A binder for this site on the type VI secretion system tip protein VgrG of Thioploca ingrica faced a mixed chemical problem. It had to pair with the backbone of a strand, cover hydrophobic side chains, and accommodate the charged and polar groups around them. The starting design was a nanobody, numbered here sequentially along its chain, as is the target. All structures and effects on binding came from calculation, and none from experiment.

Target sequence: MNAPVFTQDNLLITVHSPLGENQLLFKNLQGEEQLSGLFHFQLELLSESRRIDFNDILGKPLTVQIQFAPEHTRYLHGIVTRFAQADTDSRFTTYYADIRPWLWQLTR

Starting nanobody: DVQLVESGGGLVQAGGSLRVSCAASGRNSRNRIMGWFRQAPGKEREFVAAINPFDGDTYYADSVKGRFTISRDSAKNTVYLQMNSLKPEDTAVYYCAAARSGSGNVRAFDYNVDYWGQGTQVTVSS

Predicted complex (target, then binder):
């Protein structure tokens, strides 16, 4: 029998943020998307910076790039509603970000 | 589950070349970043190289950059590490690794490893 699968299986995910390329590296995503297209995702992210200014990310756009196949990529455009710093090791600091849909589009 | 089988290790003289291979199989084995680690006696396991299976993006440790090349054959679901200009310090057990599902950035590969192969020995004689 068919069951919905709401997992990261068969996908490759990266993020794009105002901090610039390779500043926030995707590690994990949890959450769901409802049939209406509304979502709330919690992202686990890695950064070499342990001193990210939260004003540079909180309330800002964050795009989740999802590759389904070599030539099939989709983008989720969200707004960062929460951002938190967690553990740091010798190479990376872990950050958590909550994102919600971009509900208003200025040009569309 | 993902299964990883390395092959191609052996003994080679310094300055020589060797190619190691890693065949991946199992459910969801084709959609993962894959790469190589190595461990020399008395040292910790270290990252060597990683490749994204969809776009071919690659990332290398500084110690092997310019000498080693990672590549993938999608039809065989096999990842290769071509090792040129080998040095005695390259002597190690080389481990194939596959990232957890969903990880899309090769630069974070070593934080996202989900599966390990059993390793293949590479010995570079001086």
């Amino acid at each position: 029998m068919n069951a919905p699968v709401f997992t990261q299986d068969n996908l490759l995910i990266t993020v794009h943020s105002p901090l610039g390329e390779n500043q926030l590296l995707f590690k994990n995503l949890q959450g769901e998307e409802q049939l209406s297209g509304l979502f709330h995702f919690q992202l686990e992210l890695l950064s070499e910076s342990r001193r990210i200014d939260f004003n540079d990310i909180l309330g800002k756009p964050l795009t989740v790039q999802i590759q389904f196949a070599p030539e099939h990529t989709r983008y989720l455009h969200g707004i960062v509603t929460r951002f938190a710093q967690a553990d740091t090791d010798s190479r990376f600091t872990t950050y958590y970000a909550d994102i919600r849909p971009w509900l208003w589009q200025l040009t569309r | 589950d993902v299964q990883l089988v390395e092959s191609g290790g052996g003994l080679v003289q310094a300055g020589g070349s060797l190619r190691v291979s890693c065949a991946a199989s199992g459910r969801n084995s084709r959609n993962r970043i894959m790469g190589w680690f190595r461990q020399a006696p008395g040292k910790e396991r270290e990252f060597v190289a990683a490749i994204n299976p969809f776009d071919g993006d690659t990332y290398y440790a500084d110690s092997v950059k310019g000498r080693f090349t990672i590549s993938r054959d999608s039809a065989k679901n096999t990842v290769y590490l071509q090792m040129n200009s080998l040095k005695p310090e390259d002597t190690a057990v080389y481990y194939c690794a596959a990232a957890r599902s969903g990880s899309g950035n090769v630069r974070a590969f070593d934080y996202n490893v989900d599966y390990w192969g059993q390793g293949t020995q590479v010995t570079v004689s001086s």

The nanobody's CDR3 loop made backbone hydrogen bonds to the target's Leu11 and Ile13 and extended to Leu25, Asp89 and Arg91. CDR2 covered the target's Leu12, and CDR1 met its Asn10. Each trial mutated the parent, the best design up to that point. Mutated residues are always the binder's, and their contact partners the target's.

## Trial 1: Ser101 and Asn112

Ser101 to Gln and Asn112 to Gln lengthened two polar CDR3 residues, which grazed the target's Gln8–Leu11 loop and Lys27, respectively. Predicted binding was essentially unchanged, and the parent stayed. Both glutamines remained in marginal contact, so the added reach apparently found no useful partner.

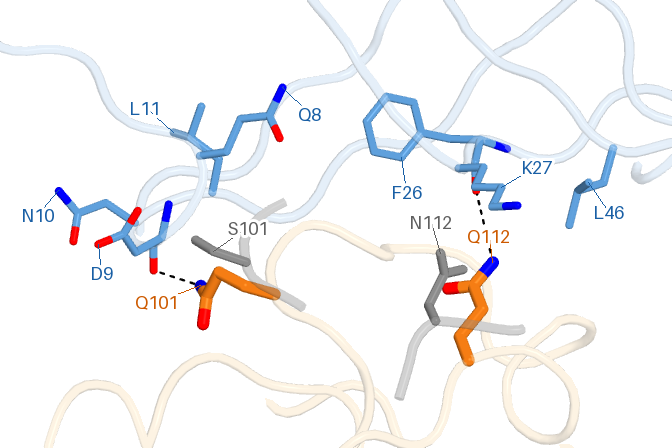
Ser101 to Gln and Asn112 to Gln near target Gln8–Leu11, Phe26, Lys27 and Leu46, with old side chains gray, new ones orange and target residues blue. The close-ups each come from a single predicted structure, whose polar contacts are dashed; a bond that most other predictions lack is treated as absent in the text.

## Trial 2: Arg100 and Ser103

Arg100 to Leu was paired with Ser103 to Tyr in CDR3. The arginine had brushed the target's Lys27 and Asn28, and the serine its Leu12 and Ile13. The predicted effect was negative, and both were dropped. Tyr103 lay against Phe26 and Lys27 and hydrogen-bonded to the Lys27 backbone, while Leu100 had no lasting contact. These contacts did not explain the loss, and neither mutation could be singled out.

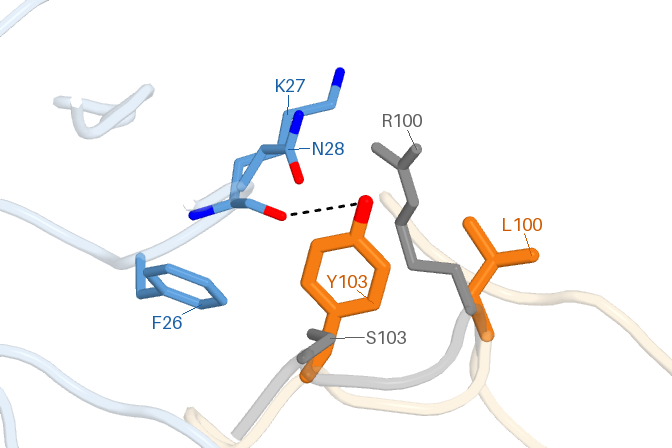
Arg100 to Leu and Ser103 to Tyr, with target Phe26, Lys27 and Asn28.

## Trial 3: Tyr111

Tyr111 to Lys replaced a CDR3 ring that rested on Leu46, Asp89, Arg91 and Phe92 and hydrogen-bonded to Asp89. The change was computed to be neutral and was not kept. Lysine still touched Leu46 and Phe92 and formed a salt bridge with Asp89, so charge pairing may have compensated for the missing ring.

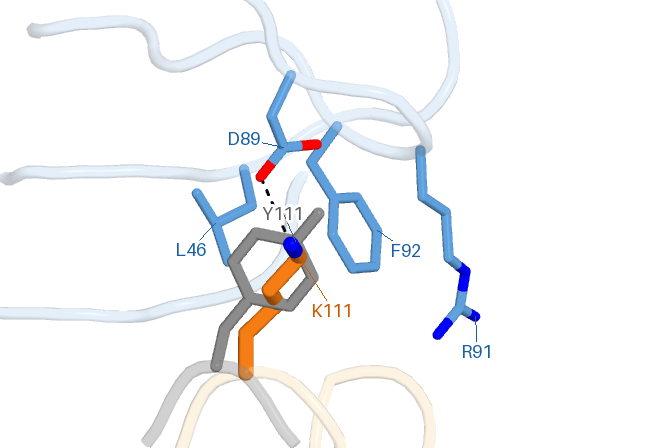
Tyr111 to Lys, with target Leu46, Asp89, Arg91 and Phe92.

## Trial 4: Gly104

Gly104 to Ala added a methyl group where the CDR3 backbone hydrogen-bonded to that of Ile13. The variant was a poorer predicted binder and was discarded. It could not be placed reliably on the target, leaving the cause uncertain. Close backbone pairing may have left no room for a side chain, or required a conformation that favors glycine.

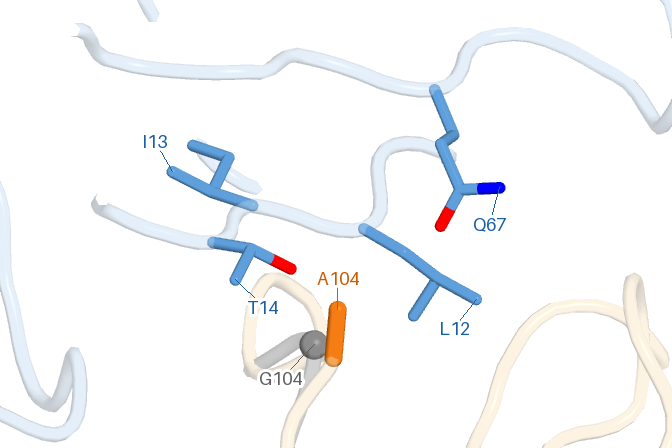
Gly104 to Ala, with target Leu12, Ile13, Thr14 and Gln67.

## Trial 5: Phe54, Gly102 and Arg107

Phe54 to Val in CDR2 accompanied Gly102 to Trp and Arg107 to Leu in CDR3. Phe54 had covered Leu12 and Gln67–Pro70, Gly102 had paired with the Leu11 and Ile13 backbone, and Arg107 had leaned on Asn22. Predicted binding was weaker, so the parent remained. Trp102 kept the pairing and added contact with Ile13 and Phe26, and Leu107 reached Leu25, but Val54 lost Phe68 and Ala69. Reduced coverage was one possible cause, although no mutation was isolated.

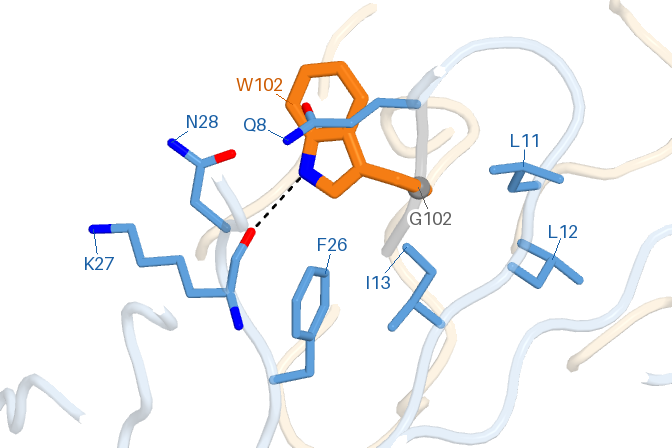
Gly102 to Trp, with target residues including Leu11, Ile13 and Phe26.

## Trial 6: Phe54

Phe54 to Leu substituted an aliphatic side chain for the ring over Leu12 and Gln67–Pro70. This was computed to be favorable and became the parent. Leucine kept all those partners except Phe68, and the binder's Asn31 gained hydrogen bonds to the backbone of Asn10 and Phe68. The smaller group probably preserved hydrophobic cover while letting CDR1 settle closer.

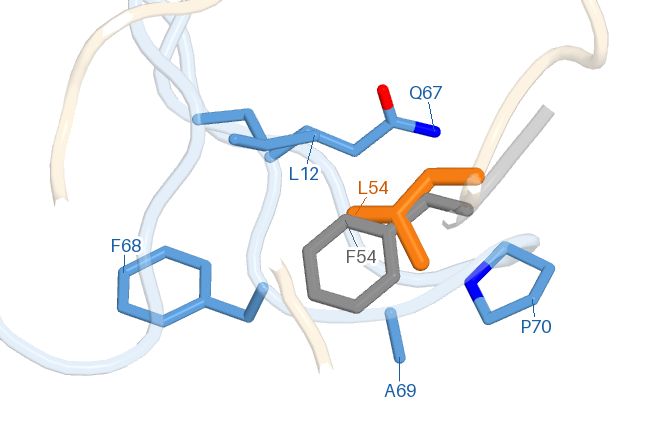
Phe54 to Leu, with target Leu12 and Gln67–Pro70.

## Trial 7: Ser103

Ser103 to Ile introduced a branched hydrocarbon where serine had only skimmed Leu12 and Ile13. The result was a predicted gain, and it was carried forward. Isoleucine settled against Lys27, although the binder's Ser101 lost a hydrogen bond to the Asn10 backbone. Lysine has a long nonpolar stem, which plausibly offered isoleucine a surface to bury.

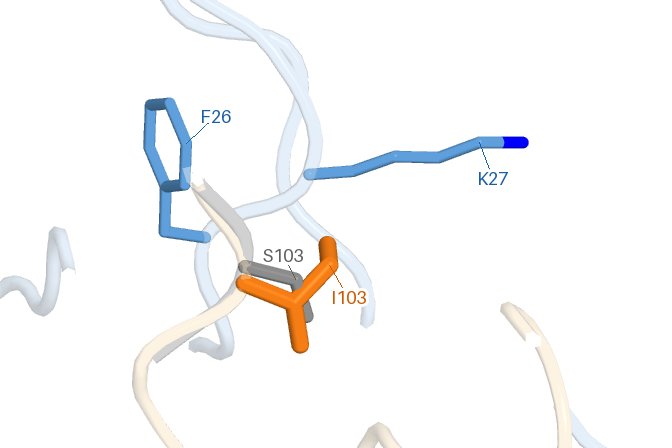
Ser103 to Ile, with target Phe26 and Lys27.

## Trial 8: Ser101

Ser101 to Asn placed an amide at a position in faint contact with Gln8, Asp9 and Asn10. Predicted binding stayed about level, and serine was retained. Asparagine touched Asp9 and hydrogen-bonded to it, but such a bond may only repay the cost of displacing water.

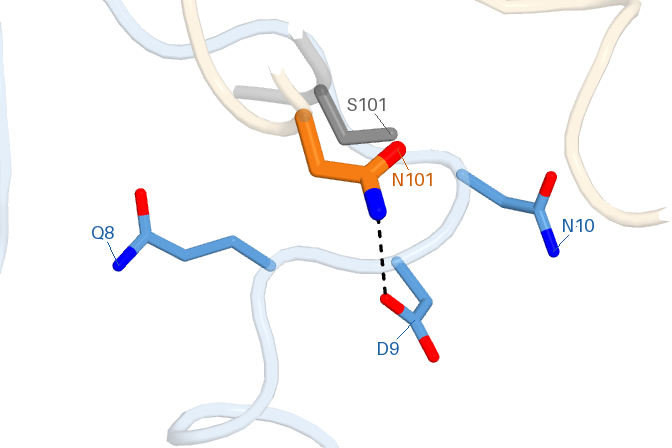
Ser101 to Asn, with target Gln8, Asp9 and Asn10.

## Trial 9: Gly104

Gly104 to Trp put a large ring system at the residue paired with the Ile13 backbone. The predicted effect was strongly negative, and glycine stayed. As with alanine, no trustworthy binding arrangement emerged. The greater penalty for the larger residue suggested a lack of space.

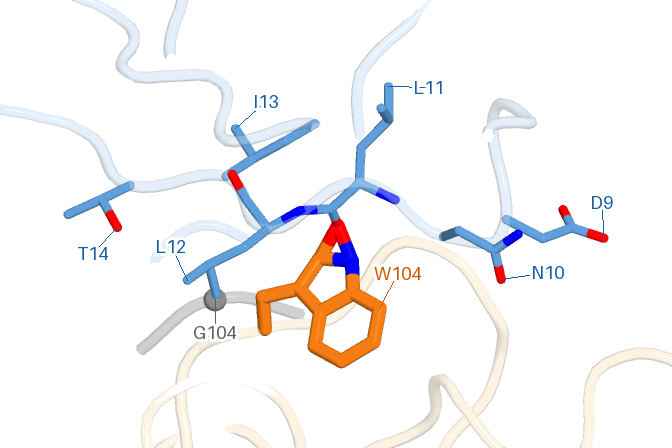
Gly104 to Trp, with target Asp9–Thr14.

## Trial 10: Arg100, Gly102 and Tyr111

Arg100 to Lys, Gly102 to Arg and Tyr111 to Arg were combined. In the parent, Arg100 hydrogen-bonded to the Lys27 backbone, Gly102 paired with Leu11 and Ile13, and Tyr111 contacted Leu46, Asp89 and Phe92. Predicted binding was stronger, and all three entered the parent.

Arg102 kept the backbone pairing, laid its side chain along Leu11 and Ile13, and hydrogen-bonded to the target's Asn28 and Phe6 backbone. Arg111 formed a salt bridge with Asp89, hydrogen-bonded to Ser90 and touched Phe92, whereas Lys100 had no stable partner. Arginine's nonpolar stem and hydrogen-donating tip seemed suited to both mixed surfaces, but this trial could not divide the credit.

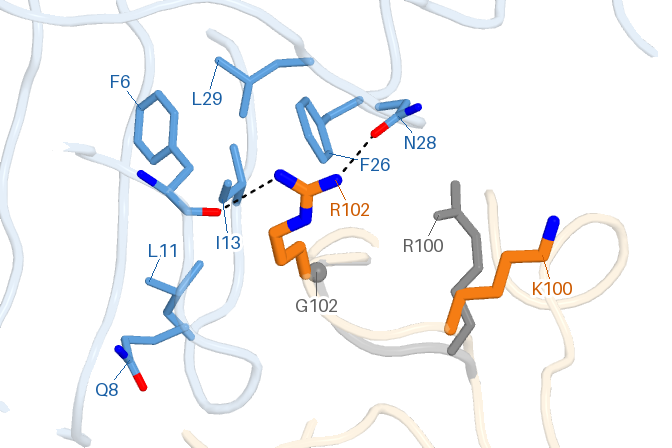
Gly102 to Arg and Arg100 to Lys, with target residues including Phe6, Leu11, Ile13 and Asn28.

## Trial 11: Ile103 and Asn112

Ile103 to His and Asn112 to Tyr brought two rings toward Lys27, which isoleucine had pressed against and asparagine had grazed, along with Leu46. A large predicted loss ruled out the pair. Tyr112 met Lys27, but His103 made only glancing contacts. The binder's Arg102 lost its bond to target Asn28, and its Ala108 left Leu25. Despite new CDR2 hydrogen bonds to Gln67, either ring may have unsettled CDR3.

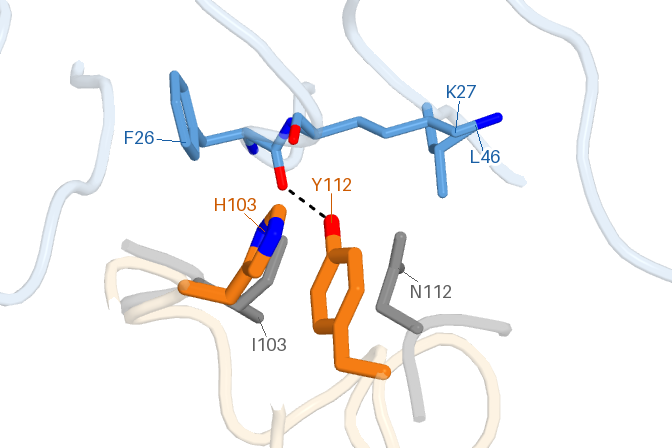
Ile103 to His and Asn112 to Tyr, with target Phe26, Lys27 and Leu46.

## Trial 12: Arg102

Arg102 to Gly removed the side chain that contacted the target's Phe6, Leu11, Ile13 and Asn28. The reversion was computed to be highly unfavorable and was rejected. Glycine still made backbone hydrogen bonds, to Gln8, Leu11 and Ile13, so the loss pointed to the arginine side chain as a major contributor in trial 10.

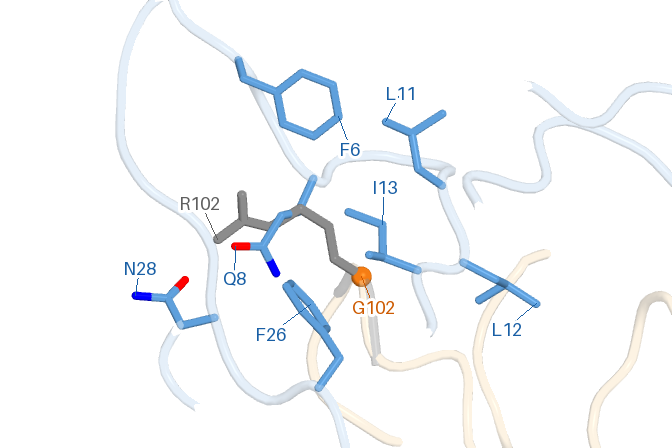
Arg102 to Gly, with target residues including Phe6, Leu11, Ile13 and Asn28.

## Trial 13: Asp110

Asp110 to Leu replaced the CDR3 carboxylate that formed a salt bridge with Arg91. This made a poorer predicted binder, and aspartate stayed. Leucine rested on Arg91 and Phe92, while the binder's Arg107 lost a backbone hydrogen bond to Arg91. Nonpolar contact apparently could not replace these polar interactions.

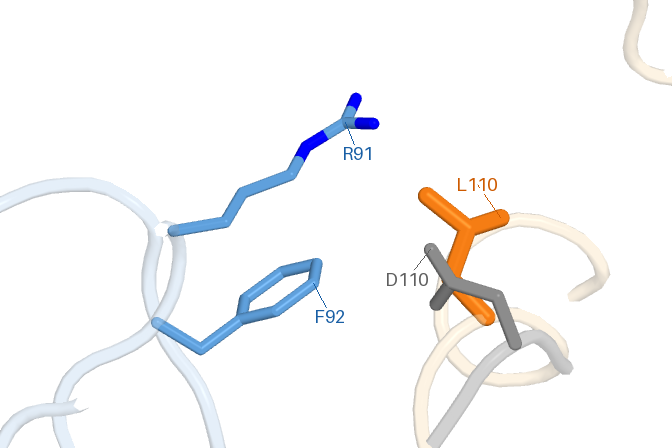
Asp110 to Leu, with target Arg91 and Phe92.

## Trial 14: Ser29, Asn31 and Asp55

Ser29 to Val and Asn31 to Tyr in CDR1 were joined by Asp55 to Asn in CDR2. Only Asn31 had steady contacts, touching Asn10 and hydrogen-bonding to the backbone of Asn10 and Phe68. Predicted binding was much weaker, and the set was discarded. Tyr31 lost those bonds and only brushed Asn10, Leu12 and Phe68, while Val29 and Asn55 stayed unengaged. This trial alone could not assign the cause.

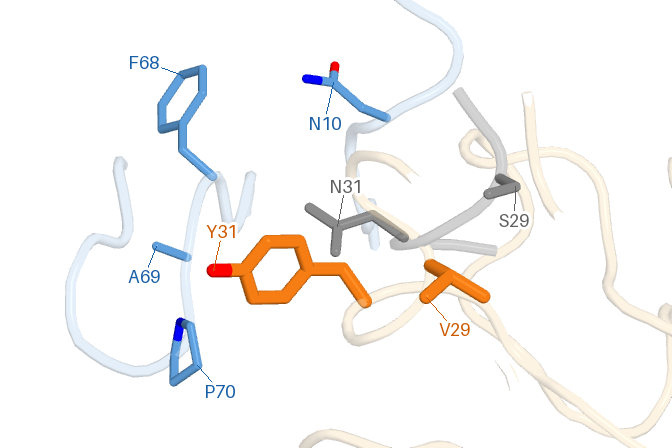
Asn31 to Tyr and Ser29 to Val, with target Asn10, Phe68, Ala69 and Pro70.

## Trial 15: Asn31 and Asp55

Asn31 to Tyr and Asp55 to Asn were made with Ser29 left in place, again altering one residue bonded to Asn10 and Phe68 and one without a partner. The predicted effect was positive, and the pair joined the parent. Tyr31 now lay against Asn10, and Asn55 grazed Gln67. The binder's Asn28 gained a hydrogen bond to the Asp9 backbone, and its Arg102 one to the Leu29 backbone.

Either mutation could have supplied the gain. The comparison with trial 14, however, implicated Val29 in that loss. Since it made no steady target contact, it may have altered the shape of CDR1.

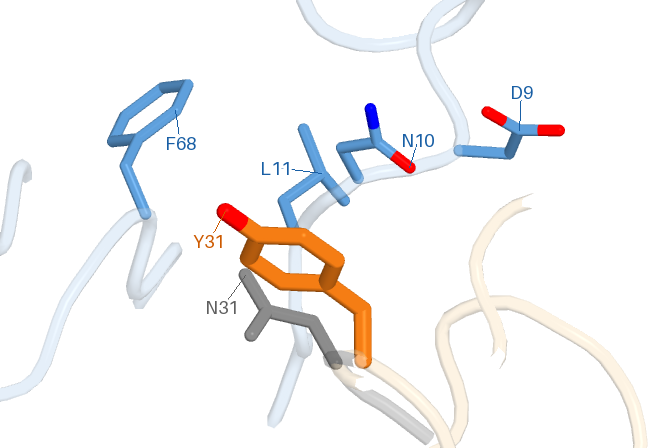
Asn31 to Tyr, with target Asp9, Asn10, Leu11 and Phe68.

## Trial 16: Arg102

Arg102 to Asn shortened a residue that lay along Asp9, Leu11 and Ile13 and hydrogen-bonded to the target's Phe6, Asn28 and Leu29. The outcome was a predicted loss, so arginine stayed. Asparagine kept contact with Leu11 and Ile13, including the Ile13 backbone pairing, but lost the other partners. It probably lacked the reach to serve them.

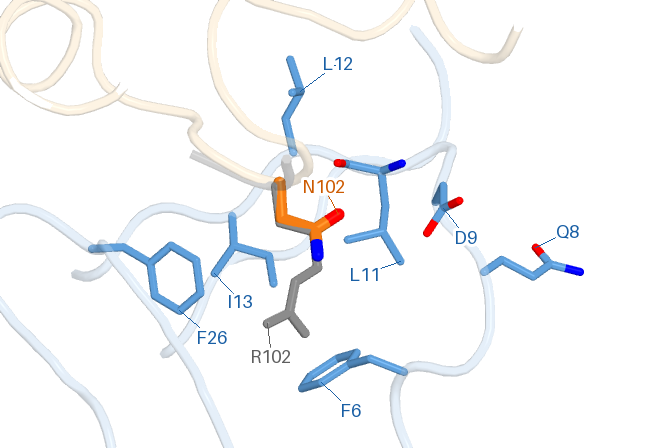
Arg102 to Asn, with target residues including Phe6, Asp9, Leu11 and Ile13.

## Trial 17: Leu54

Leu54 to Gly deleted the side chain covering Leu12, Gln67 and Ala69. It was computed to be unfavorable and was not adopted. Glycine made a backbone hydrogen bond to Gln67, but the binder's Arg27 and Asn28 lost their links to Asp9. Leucine had probably both buried hydrophobic surface and helped position the neighboring loops.

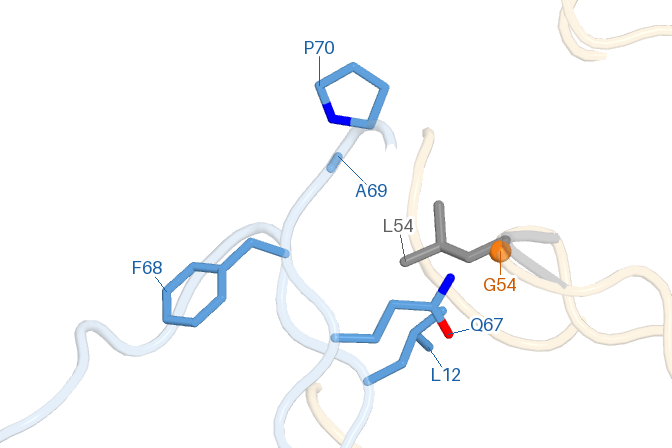
Leu54 to Gly, with target Leu12 and Gln67–Pro70.

## Trial 18: Asn28 and Asp110

Asn28 to Gln in CDR1 was combined with Asp110 to Trp, changing residues that hydrogen-bonded to the Asp9 backbone and formed the Arg91 salt bridge, respectively. The variant was a far poorer predicted binder, and the parent stood. Gln28 touched Asp9 without the hydrogen bond, and Trp110 lay on Arg91 and Phe92. Losing the salt bridge probably contributed, as in trial 13, although the two effects were not separated.

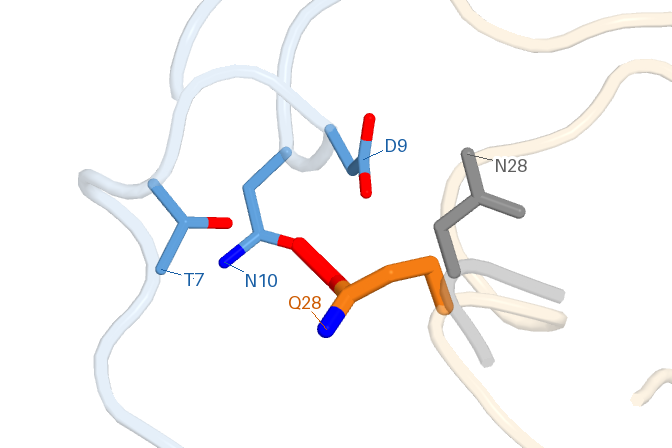
Asn28 to Gln, with target Thr7, Asp9 and Asn10.

## The resulting design

The best design came from trial 15 and carried Tyr31, Leu54, Asn55, Lys100, Arg102, Ile103 and Arg111. Its predicted binding was far stronger than the starting nanobody's, and its interface was modelled with confidence.

Final sequence: DVQLVESGGGLVQAGGSLRVSCAASGRNSRYRIMGWFRQAPGKEREFVAAINPLNGDTYYADSVKGRFTISRDSAKNTVYLQMNSLKPEDTAVYYCAAAKSRIGNVRAFDRNVDYWGQGTQVTVSS

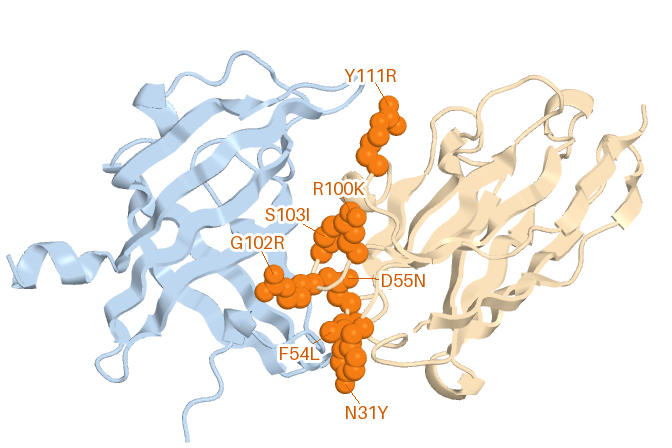
The final complex, with the target pale blue, the binder pale orange and side chains that differ from the start as orange spheres.

At the center of the site, the predictions favored backbone pairing with the target's Ile13 through binder positions 102 and 104. Position 104 called for glycine, and 102 for arginine, long enough to cross Leu11 and Ile13 and donate hydrogen bonds beyond them. Medium aliphatic side chains suited position 54, over Leu12, and position 103, against Lys27.

Around this center, the predictions favored an acid at binder position 110 opposite Arg91, while 111 accepted tyrosine or a basic residue facing Asp89. In CDR1, the favored arrangement set Arg27 and Asn28 against the target's Asp9, and Tyr31 against its Asn10. Polar exchanges at binder positions 101 and 112 offered little. The changes to avoid were a side chain at 104, short residues at 102, glycine at 54, hydrophobic replacement of Asp110, valine at 29 alongside Tyr31 and Asn55 and, less certainly, rings at 103.